Mutating a minibinder against ATP synthase subunit delta

The starting design is a helical minibinder of 63 residues, modelled with its third helix lying across a helical surface of ATP synthase subunit delta from Betaproteobacteria.

Target sequence: MAELTTVARPYGEAVFRAAVEAGSVAAFGDALFVLGATADDPQAAALLGNPKVTVTEKVAVLSAPAGALAMPVANLLTMLIESGKASLLPFIAEHFAKLQREHEGVVKATITSAMVLSDADKVGLVEALGRKYGKRVEAVVVVDAELIGGARVQIGDDVIHASVRDTLDQMKQALTA

Starting design: MSEKEKEFYKLLEFIRKNVRRMSKEEREEAARILERKFKELDNPSEIDKIAFRVAKRVLRRAA

This is the structural model for those sequences.
Amino acid sequence: MAELTTVARPYGEAVFRAAVEAGSVAAFGDALFVLGATADDPQAAALLGNPKVTVTEKVAVLSAPAGALAMPVANLLTMLIESGKASLLPFIAEHFAKLQREHEGVVKATITSAMVLSDADKVGLVEALGRKYGKRVEAVVVVDAELIGGARVQIGDDVIHASVRDTLDQMKQALTA
Amino acid sequence: MSEKEKEFYKLLEFIRKNVRRMSKEEREEAARILERKFKELDNPSEIDKIAFRVAKRVLRRAA
């Protein structure tokens, strides 16, 4: 158990790096959560351990509950099956989830605004976003004078479109709740 | 693949994409729908049975 966690760690880190590069950490995490649960199913685990079952059949078993997989996840799955290491999947998924929680504990928000935000407005927005998403937010403000009447906030995979006033009002309400 | 099988796997995809953020009530409703869709399958394959059990495990363990 402890040895499998250690062996799984590099796989979890590699696929996490791919998830970050793809901007799809949540989607990768969702897929890996299901793949880990599939590898834990006793009937699936028996099939994965059976040398008479082809790689194609093993891939079909694990893919069915997870559905369509992003290419890096599908490549990882195939490689683990080909090398006889599919039993690592629950541990890889667990490590990925840990990395996701650590990553989401500090998130970068890109605030694109038609006007320069005051320091107080920036601090208030960062605090409101942190409260709403349960994370520490680091903001970068980009001024785009051609933006028509508002602000765009991108945080993780989410995009928020609102006027600056509306965004601040929404975040102020979250602070007083 | 039959229409019933397509609907079953569409439900599995929905569960996969949302389960880690579902409330307890949503997971319970999804589990009831999952049971119904599985019962609608005519002669489910071994893969269908595994997918069903995994989906139930996923809905129970997502907390």
């Amino acid at each position: 158990m402890a040895e499998l966690t250690t062996v799984a760690r590099p796989y979890g880190e590699a696929v996490f790096r791919a998830a970050v590069e793809a901007g799809s950490v949540a989607a990768f995490g969702d897929a890996l959560f299901v793949l880990g649960a599939t590898a834990d199913d006793p009937q699936a685990a028996a099939l994965l351990g059976n040398p008479k079952v082809t790689v194609t059949e093993k891939v079909a078993v694990l893919s069915a509950p997870a559905g369509a997989l992003a290419m890096p996840v599908a490549n990882l799955l195939t490689m683990l099956i080909e090398s006889g290491k599919a039993s690592l999947l629950p541990f890889i998924a667990e490590h990925f989830a840990k990395l996701q929680r650590e990553h989401e504990g500090v998130v970068k928000a890109t605030i694109t605004s038609a006007m320069v935000l005051s320091d107080a407005d920036k601090v208030g927005l960062v605090e409101a976003l942190g409260r709403k998403y349960g994370k520490r937010v680091e903001a970068v403000v980009v001024v785009d004078a051609e933006l028509i009447g508002g602000a765009r906030v991108q945080i993780g995979d989410d995009v928020i479109h609102a006027s600056v006033r509306d965004t601040l009002d929404q975040m102020k309400q979250a602070l007083t709740a | 693949m039959s229409e019933k099988e397509k609907e079953f796997y569409k439900l599995l995809e929905f569960i996969r994409k949302n389960v880690r953020r579902m409330s307890k009530e949503e997971r319970e409703e999804a589990a009831r729908i999952l049971e119904r869709k599985f019962k609608e399958l005519d002669n489910p394959s071994e893969i269908d049975k595994i997918a069903f059990r995994v989906a139930k495990r996923v809905l129970r363990r997502a907390a």

Along binder helix 3, I50, A51, V54 and V58 cover a largely nonpolar patch that includes target F33, V34, A37, V61 and P65. Beside it, binder E46 and R53 hydrogen-bond to target Q43, and R53 forms a salt bridge with target D41. R16 in binder helix 1 hydrogen-bonds to the backbone of target A66. In the following loop, V19 meets target F33, while R20 and R21 pair with target D30.

All structures and outcomes here are computed predictions, and none has been measured. Each variant is made from the best design so far and compared with it.

1. Q: What does R20→K/A51→V/V58→Q do? A: It scores below the starting design. Binder R20 normally engages target D30 and Q100, A51 rests on target P65, and V58 covers target F33 and V34. The variant cannot be placed reliably, so its contacts are unknown. Polar glutamine may suit the nonpolar patch poorly, but any of the mutations could be responsible.

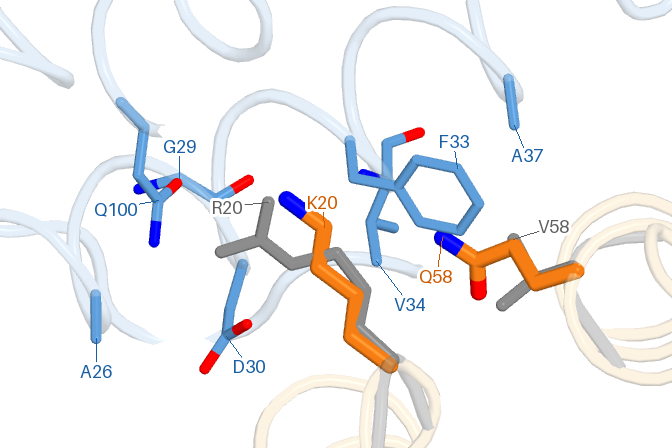
R20→K and V58→Q overlaid on the earlier pose near target D30, F33 and V34, with old side chains gray, new ones orange and target residues blue. Throughout, dashed lines are the polar contacts of just the one model drawn; the text goes by what most predictions agree on, which may be fewer bonds.

2. Q: How does R21→K/R57→Q/A62→L fare? A: It ranks lower. The original residues meet target D30, target A37 and D40, and target F33, respectively, and no dependable pose emerges for their replacements. Altered charge pairing or crowding at F33 could each contribute.

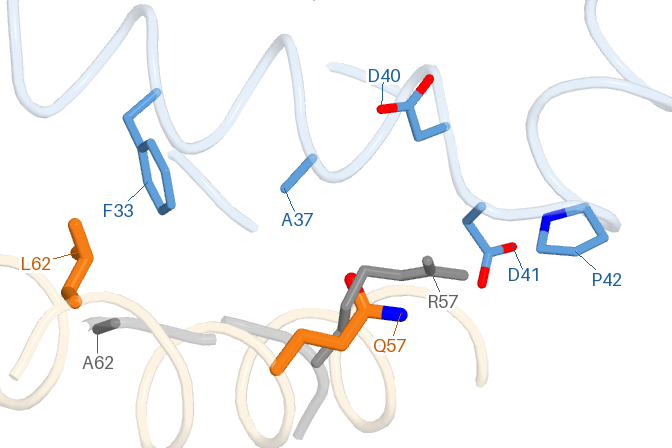
R57→Q and A62→L near target F33, A37 and D40.

3. Q: What follows from I47→T in helix 3? A: The variant scores far above the starting design and is carried forward. Either side chain only grazes target V61 and A64. Elsewhere, binder R57 gains a hydrogen bond to the backbone of target A37, and binder V54 loses contact with target D41. A small polar residue may suit this rim position, though the contacts do not explain so large a gain.

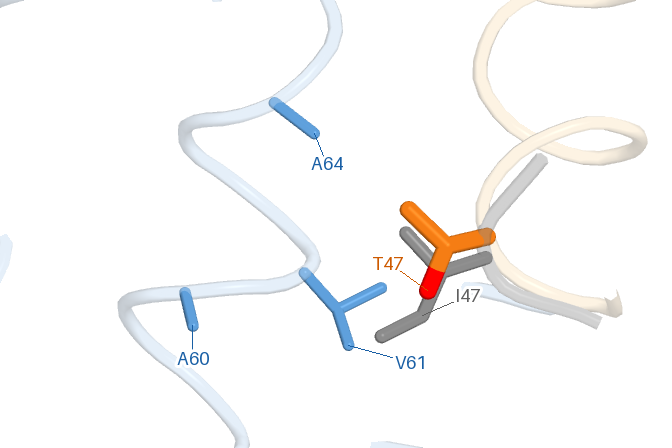
I47→T beside target V61 and A64.

4. Q: What is the effect of R21→M/R53→E? A: It is predicted to be very harmful. Binder position 21 gives up its salt bridge with target D30 and meets a different region, target A128, L129, K132 and I160. Binder E53 puts a negative charge beside target D41, where arginine supplied a positive one. Lost charge pairing and new repulsion plausibly share the blame.

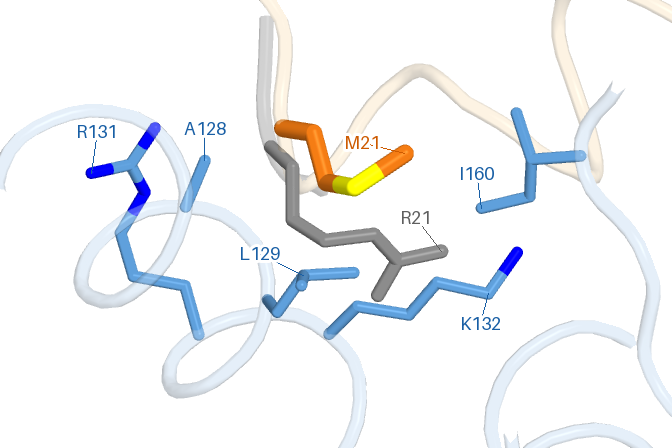
R21→M near target A128, L129, K132 and I160, with the old binder overlaid on the new pose.

5. Q: How does V58→L in helix 3 compare? A: It ranks far lower. Valine sits against target F33 and V34, whereas the leucine variant has no trustworthy placement. Both residues are hydrophobic, which suggests that size or shape matters here.

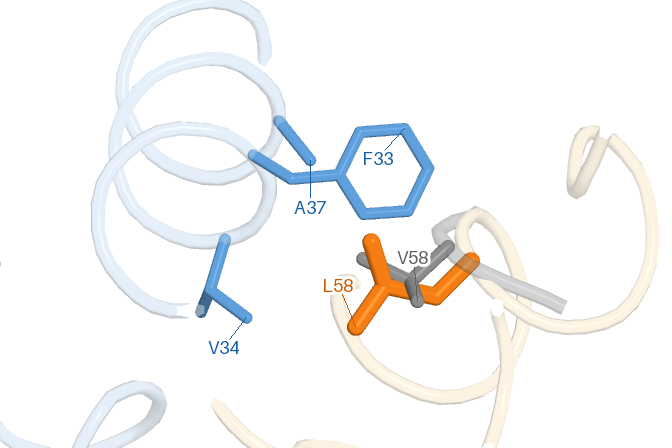
V58→L beside target F33, V34 and A37.

6. Q: What happens with R21→N/V54→I? A: It scores far below the best design so far. Asparagine lacks the charge that binder R21 offers target D30, and isoleucine adds bulk where binder V54 fits against target A37, T38 and P65. The new pose is uncertain, and the two effects cannot be separated.

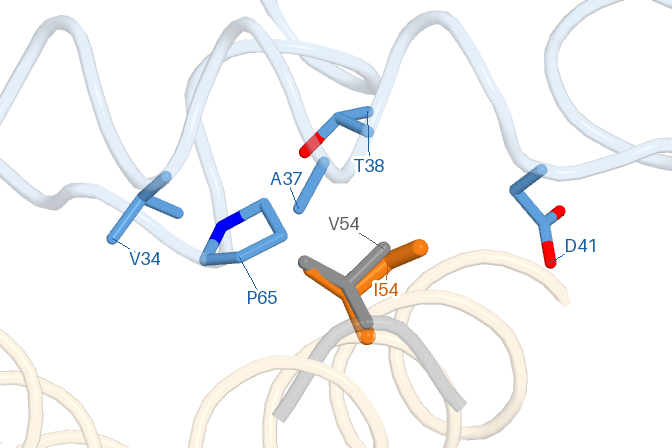
V54→I among target A37, T38 and P65.

7. Q: What does R20→Y in the loop do? A: It is predicted to be very harmful. Binder R20 lies along target G29 and F33, pairs with target D30, and hydrogen-bonds to target Q100 and the backbone of A26. The variant yields no reliable complex, probably because a rigid, neutral ring cannot reproduce that network.

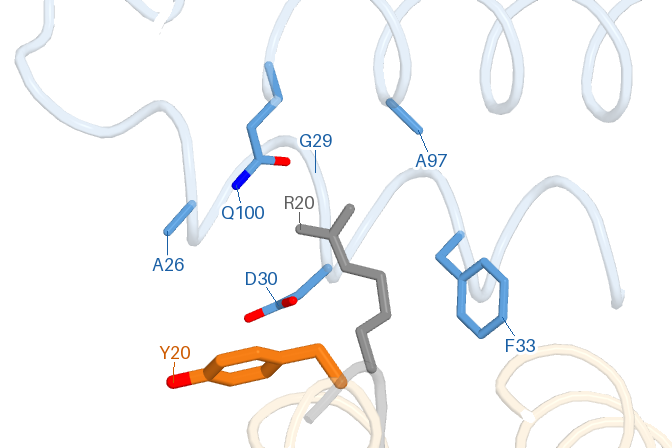
R20→Y overlaid on the earlier pose near target A26, D30, F33 and Q100.

8. Q: Where does V58→F rank? A: It ranks far lower. The valine contact with target F33 and V34 gives way to an unresolved pose. Aromatic rings can stack favorably, but this result, like that for leucine, suggests too little room.

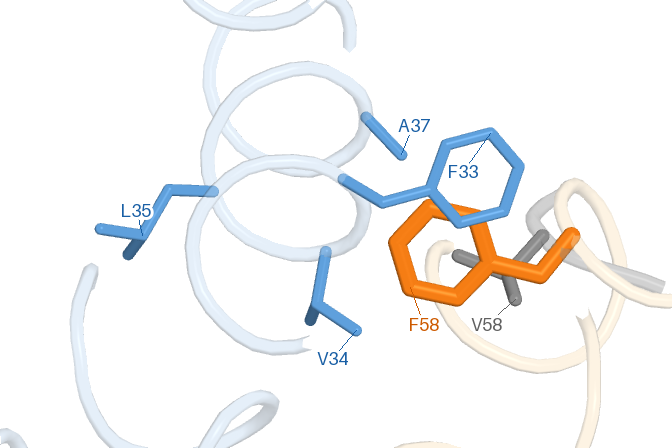
V58→F overlaid on the earlier pose near target F33 and V34.

9. Q: How does R21→T fare? A: It scores below the best design so far. The salt bridge to target D30 disappears, and threonine only brushes target L129 and K132. This mutation isolates binder position 21 and supports a role for its arginine, probably through charge and reach.

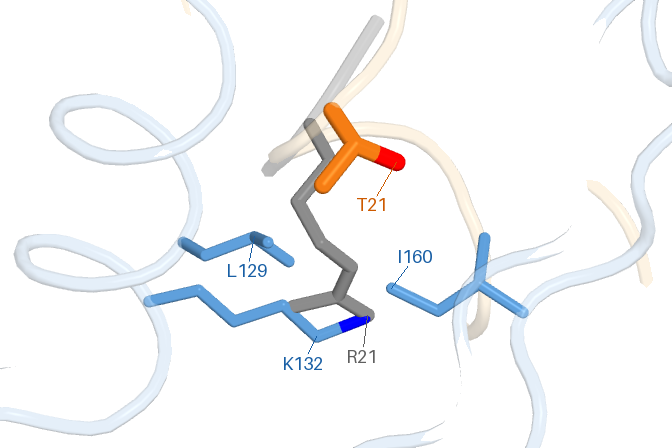
R21→T near target L129 and K132, with the old binder overlaid on the new pose.

10. Q: What follows from V54→F? A: The variant ranks far lower. Binder V54 nestles among target A37, T38 and P65 in the middle of the interface. Phenylalanine gives no convincing placement, perhaps because its ring holds the helices apart.

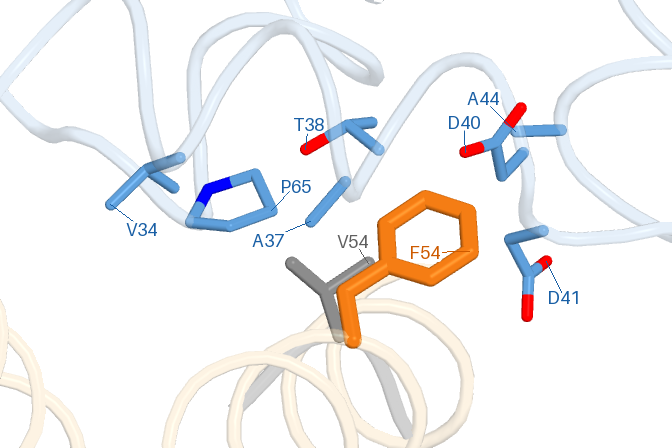
V54→F overlaid on the earlier pose near target A37, T38 and P65.

11. Q: What is the effect of R53→F? A: It is predicted to be very harmful. Phenylalanine can supply neither the salt bridge to target D41 nor the hydrogen bond to target Q43, and its own contacts cannot be assigned. This polar edge appears to favor a positive hydrogen-bond donor, consistent with the variant containing R53→E.

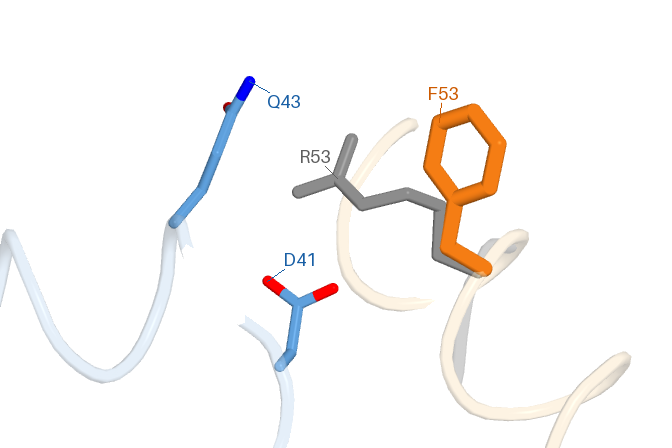
R53→F overlaid on the earlier pose near target D41 and Q43.

12. Q: How does R21→K/V58→Y compare? A: It scores far below the best design so far. With the pose in doubt, it is unclear whether lysine still reaches target D30. Tyrosine at target F33 and V34 fits the pattern of excess bulk at binder position 58, although lysine may also contribute.

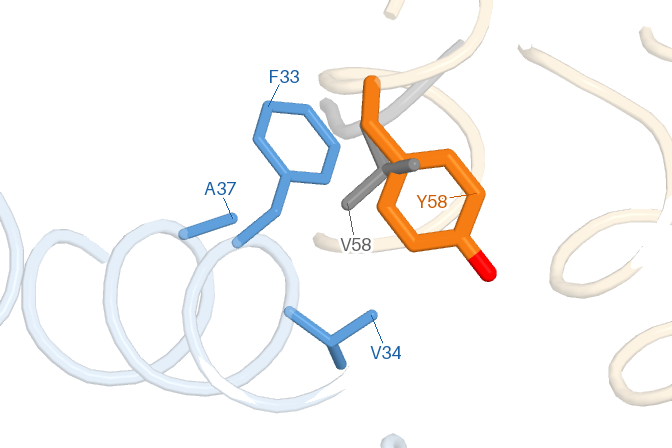
V58→Y beside target F33, V34 and A37.

13. Q: What happens with V54→M? A: It ranks far lower. No clear arrangement replaces the fit of valine against target A37, T38 and P65. Methionine is nonpolar and flexible, so the site seems to resist even an adaptable larger side chain.

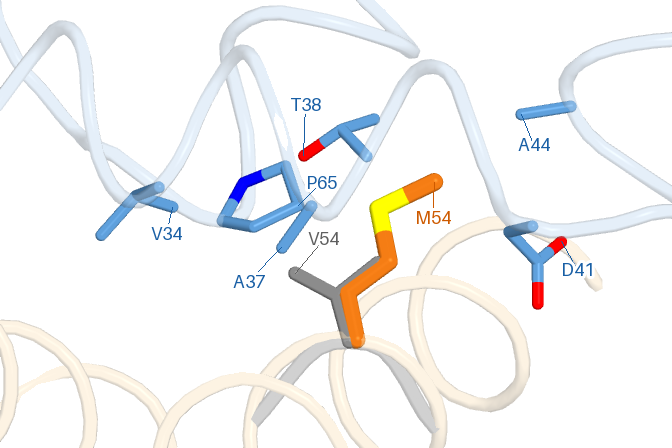
V54→M overlaid on the earlier pose near target A37, T38 and P65.

14. Q: What does A51→Q in helix 3 do? A: It is predicted to be helpful and is kept alongside I47→T. Glutamine rests on target P65 as alanine did, but the binder shifts, and its R16 leaves target D30 and V34. The gain may come from the new seating, since the unchanged partner of position 51 explains little.

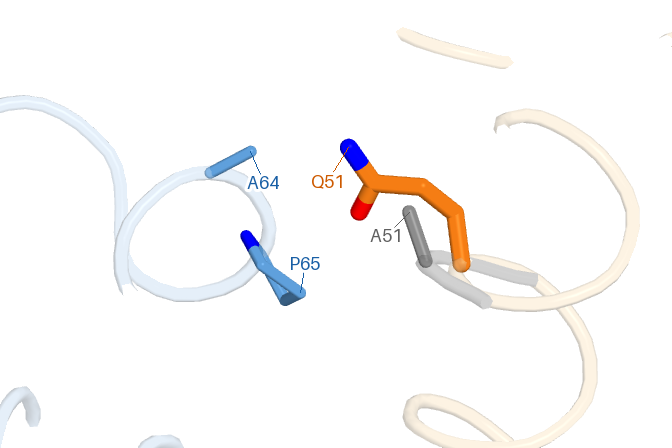
A51→Q beside target A64 and P65.

15. Q: Where does L12→V/A55→M rank? A: It ranks higher, and both mutations are carried forward. Neither original residue touches the target consistently. Now M55 in binder helix 3 reaches target V34 and P65, and V12 in helix 1 skims P65, while binder I50 loses target Q43. Methionine plausibly fills unused nonpolar space, but its effect is not isolated.

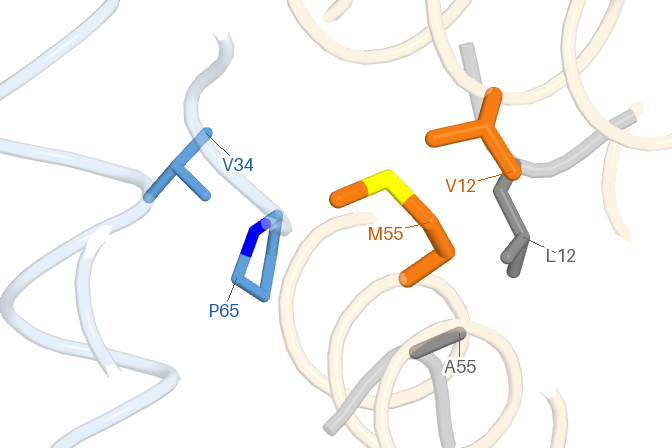
A55→M and L12→V near target V34 and P65.

16. Q: What follows from R57→K in helix 3? A: It is predicted to be harmless, ranking about the same, and is not kept. Lysine stays against target A37, while the hydrogen bond moves from the backbone of A37 to that of target D40. Either long, positive side chain seems to serve.

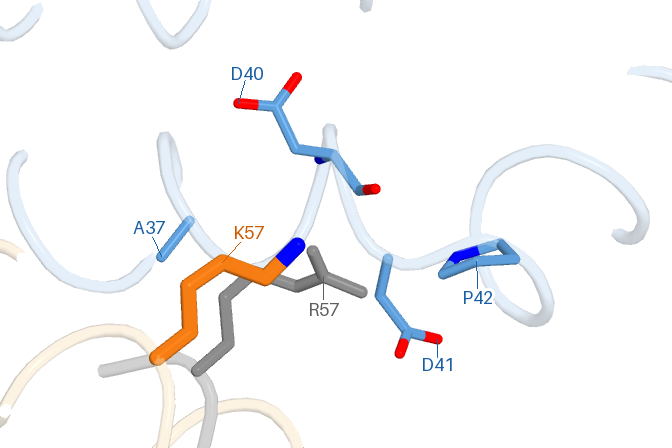
R57→K beside target A37 and D40.

17. Q: How does Q51→E/R57→I/R61→M fare? A: It scores far below the best design so far. In that design, binder loop residue R61 lies against target F33 and pairs with target D40. Methionine cannot form that salt bridge, isoleucine cannot replace the hydrogen bond from binder R57 to target A37, and glutamate adds charge at the position facing target P65. The pose is unreliable, but a more negative binder probably suits this acidic surface poorly.

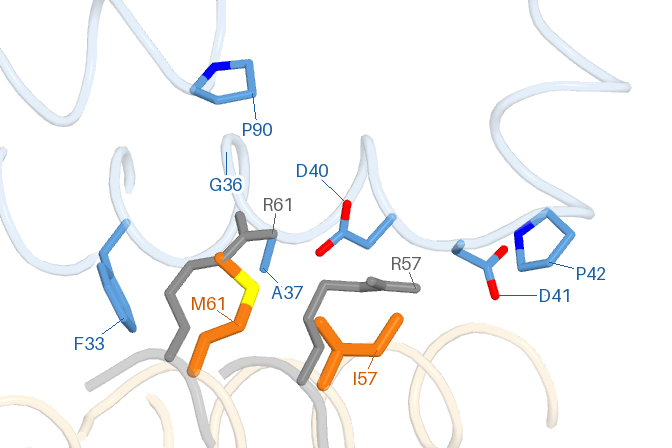
R57→I and R61→M near target F33, A37 and D40.

18. Q: What is the effect of V54→A/R61→N? A: It is predicted to be very harmful. Binder A54 keeps target P65 but falls short of A37 and T38. Binder N61 loses the salt bridge to target D40 and only grazes F33 and A37, and binder R57 loses its hydrogen bond to the target backbone. Looser packing and lost charge pairing may both matter.

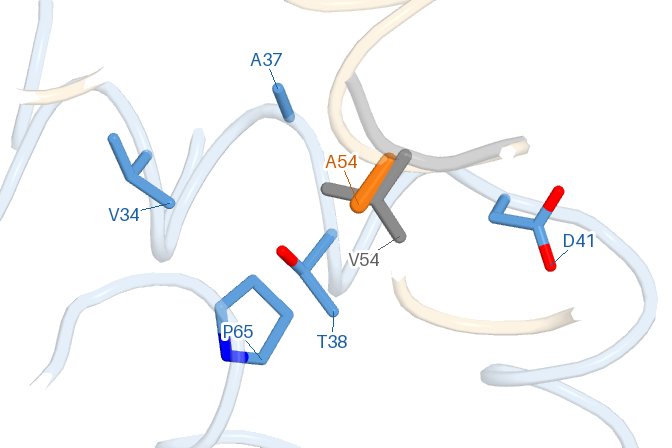
V54→A among target A37, T38 and P65.

19. Q: What happens with R16→A/I33→E/K49→Q? A: It ranks higher, and all three mutations are kept. Binder position 16 trades its hydrogen bond to target A66 for nonpolar contact with target V34 and P65. Binder positions 33 and 49 make no lasting contact before or after. As the pose shifts, binder V12 settles onto target P65 and binder I50 onto target Q43 and A44, while binder R53, V54 and R57 lose some packing. The small alanine may let helix 1 approach more closely, though no single mutation can take the credit.

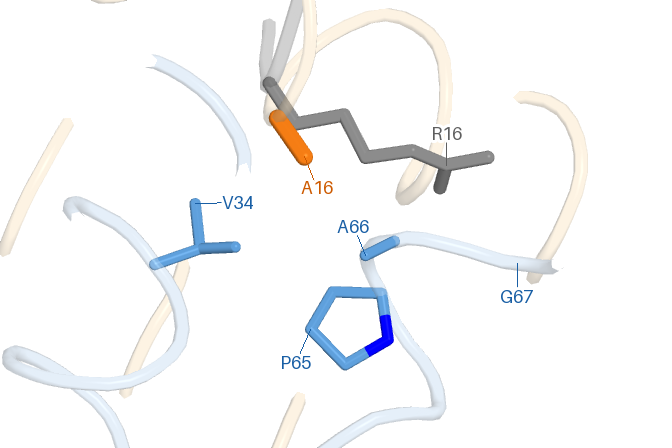
R16→A near target V34, P65 and A66.

The best design overall is variant 19, which carries L12→V/R16→A/I33→E/I47→T/K49→Q/A51→Q/A55→M. It scores far above the starting design, and its interface is predicted with confidence.

Final design: MSEKEKEFYKLVEFIAKNVRRMSKEEREEAARELERKFKELDNPSETDQIQFRVMKRVLRRAA

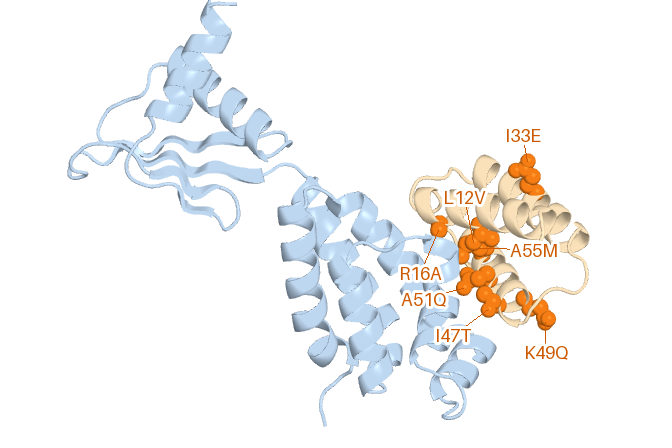
The whole final complex, with the target pale blue, the binder pale orange and the side chains that differ from the start as orange spheres.

The predictions favor a closely fitted nonpolar center. Binder V54 sits against target A37, T38 and D41, and binder V58 and V19 against target F33. Valine is preferred at 54 and 58, where every variant with a larger residue ranks lower. Added coverage appears better placed around target V34 and P65, where binder V12, A16 and M55 gather, although these arrive only in combined mutations.

Around that center, the predictions favor positive side chains facing the target's aspartates: binder R20 and R21 at target D30, and binder R53 at target D41. Binder position 57 accepts arginine or lysine as a donor to the target backbone. Neutral polar residues suit two other binder sites, with T47 against target V61, and Q51 hydrogen-bonding to target T38 and the backbone of V61 in the final model.

The changes to avoid, by these predictions, are extra bulk at binder 54 or 58 and neutral or acidic replacements for the arginines at 20, 21 and 53. Shrinking V54 or replacing R61 also looks unfavorable, though neither is tested alone.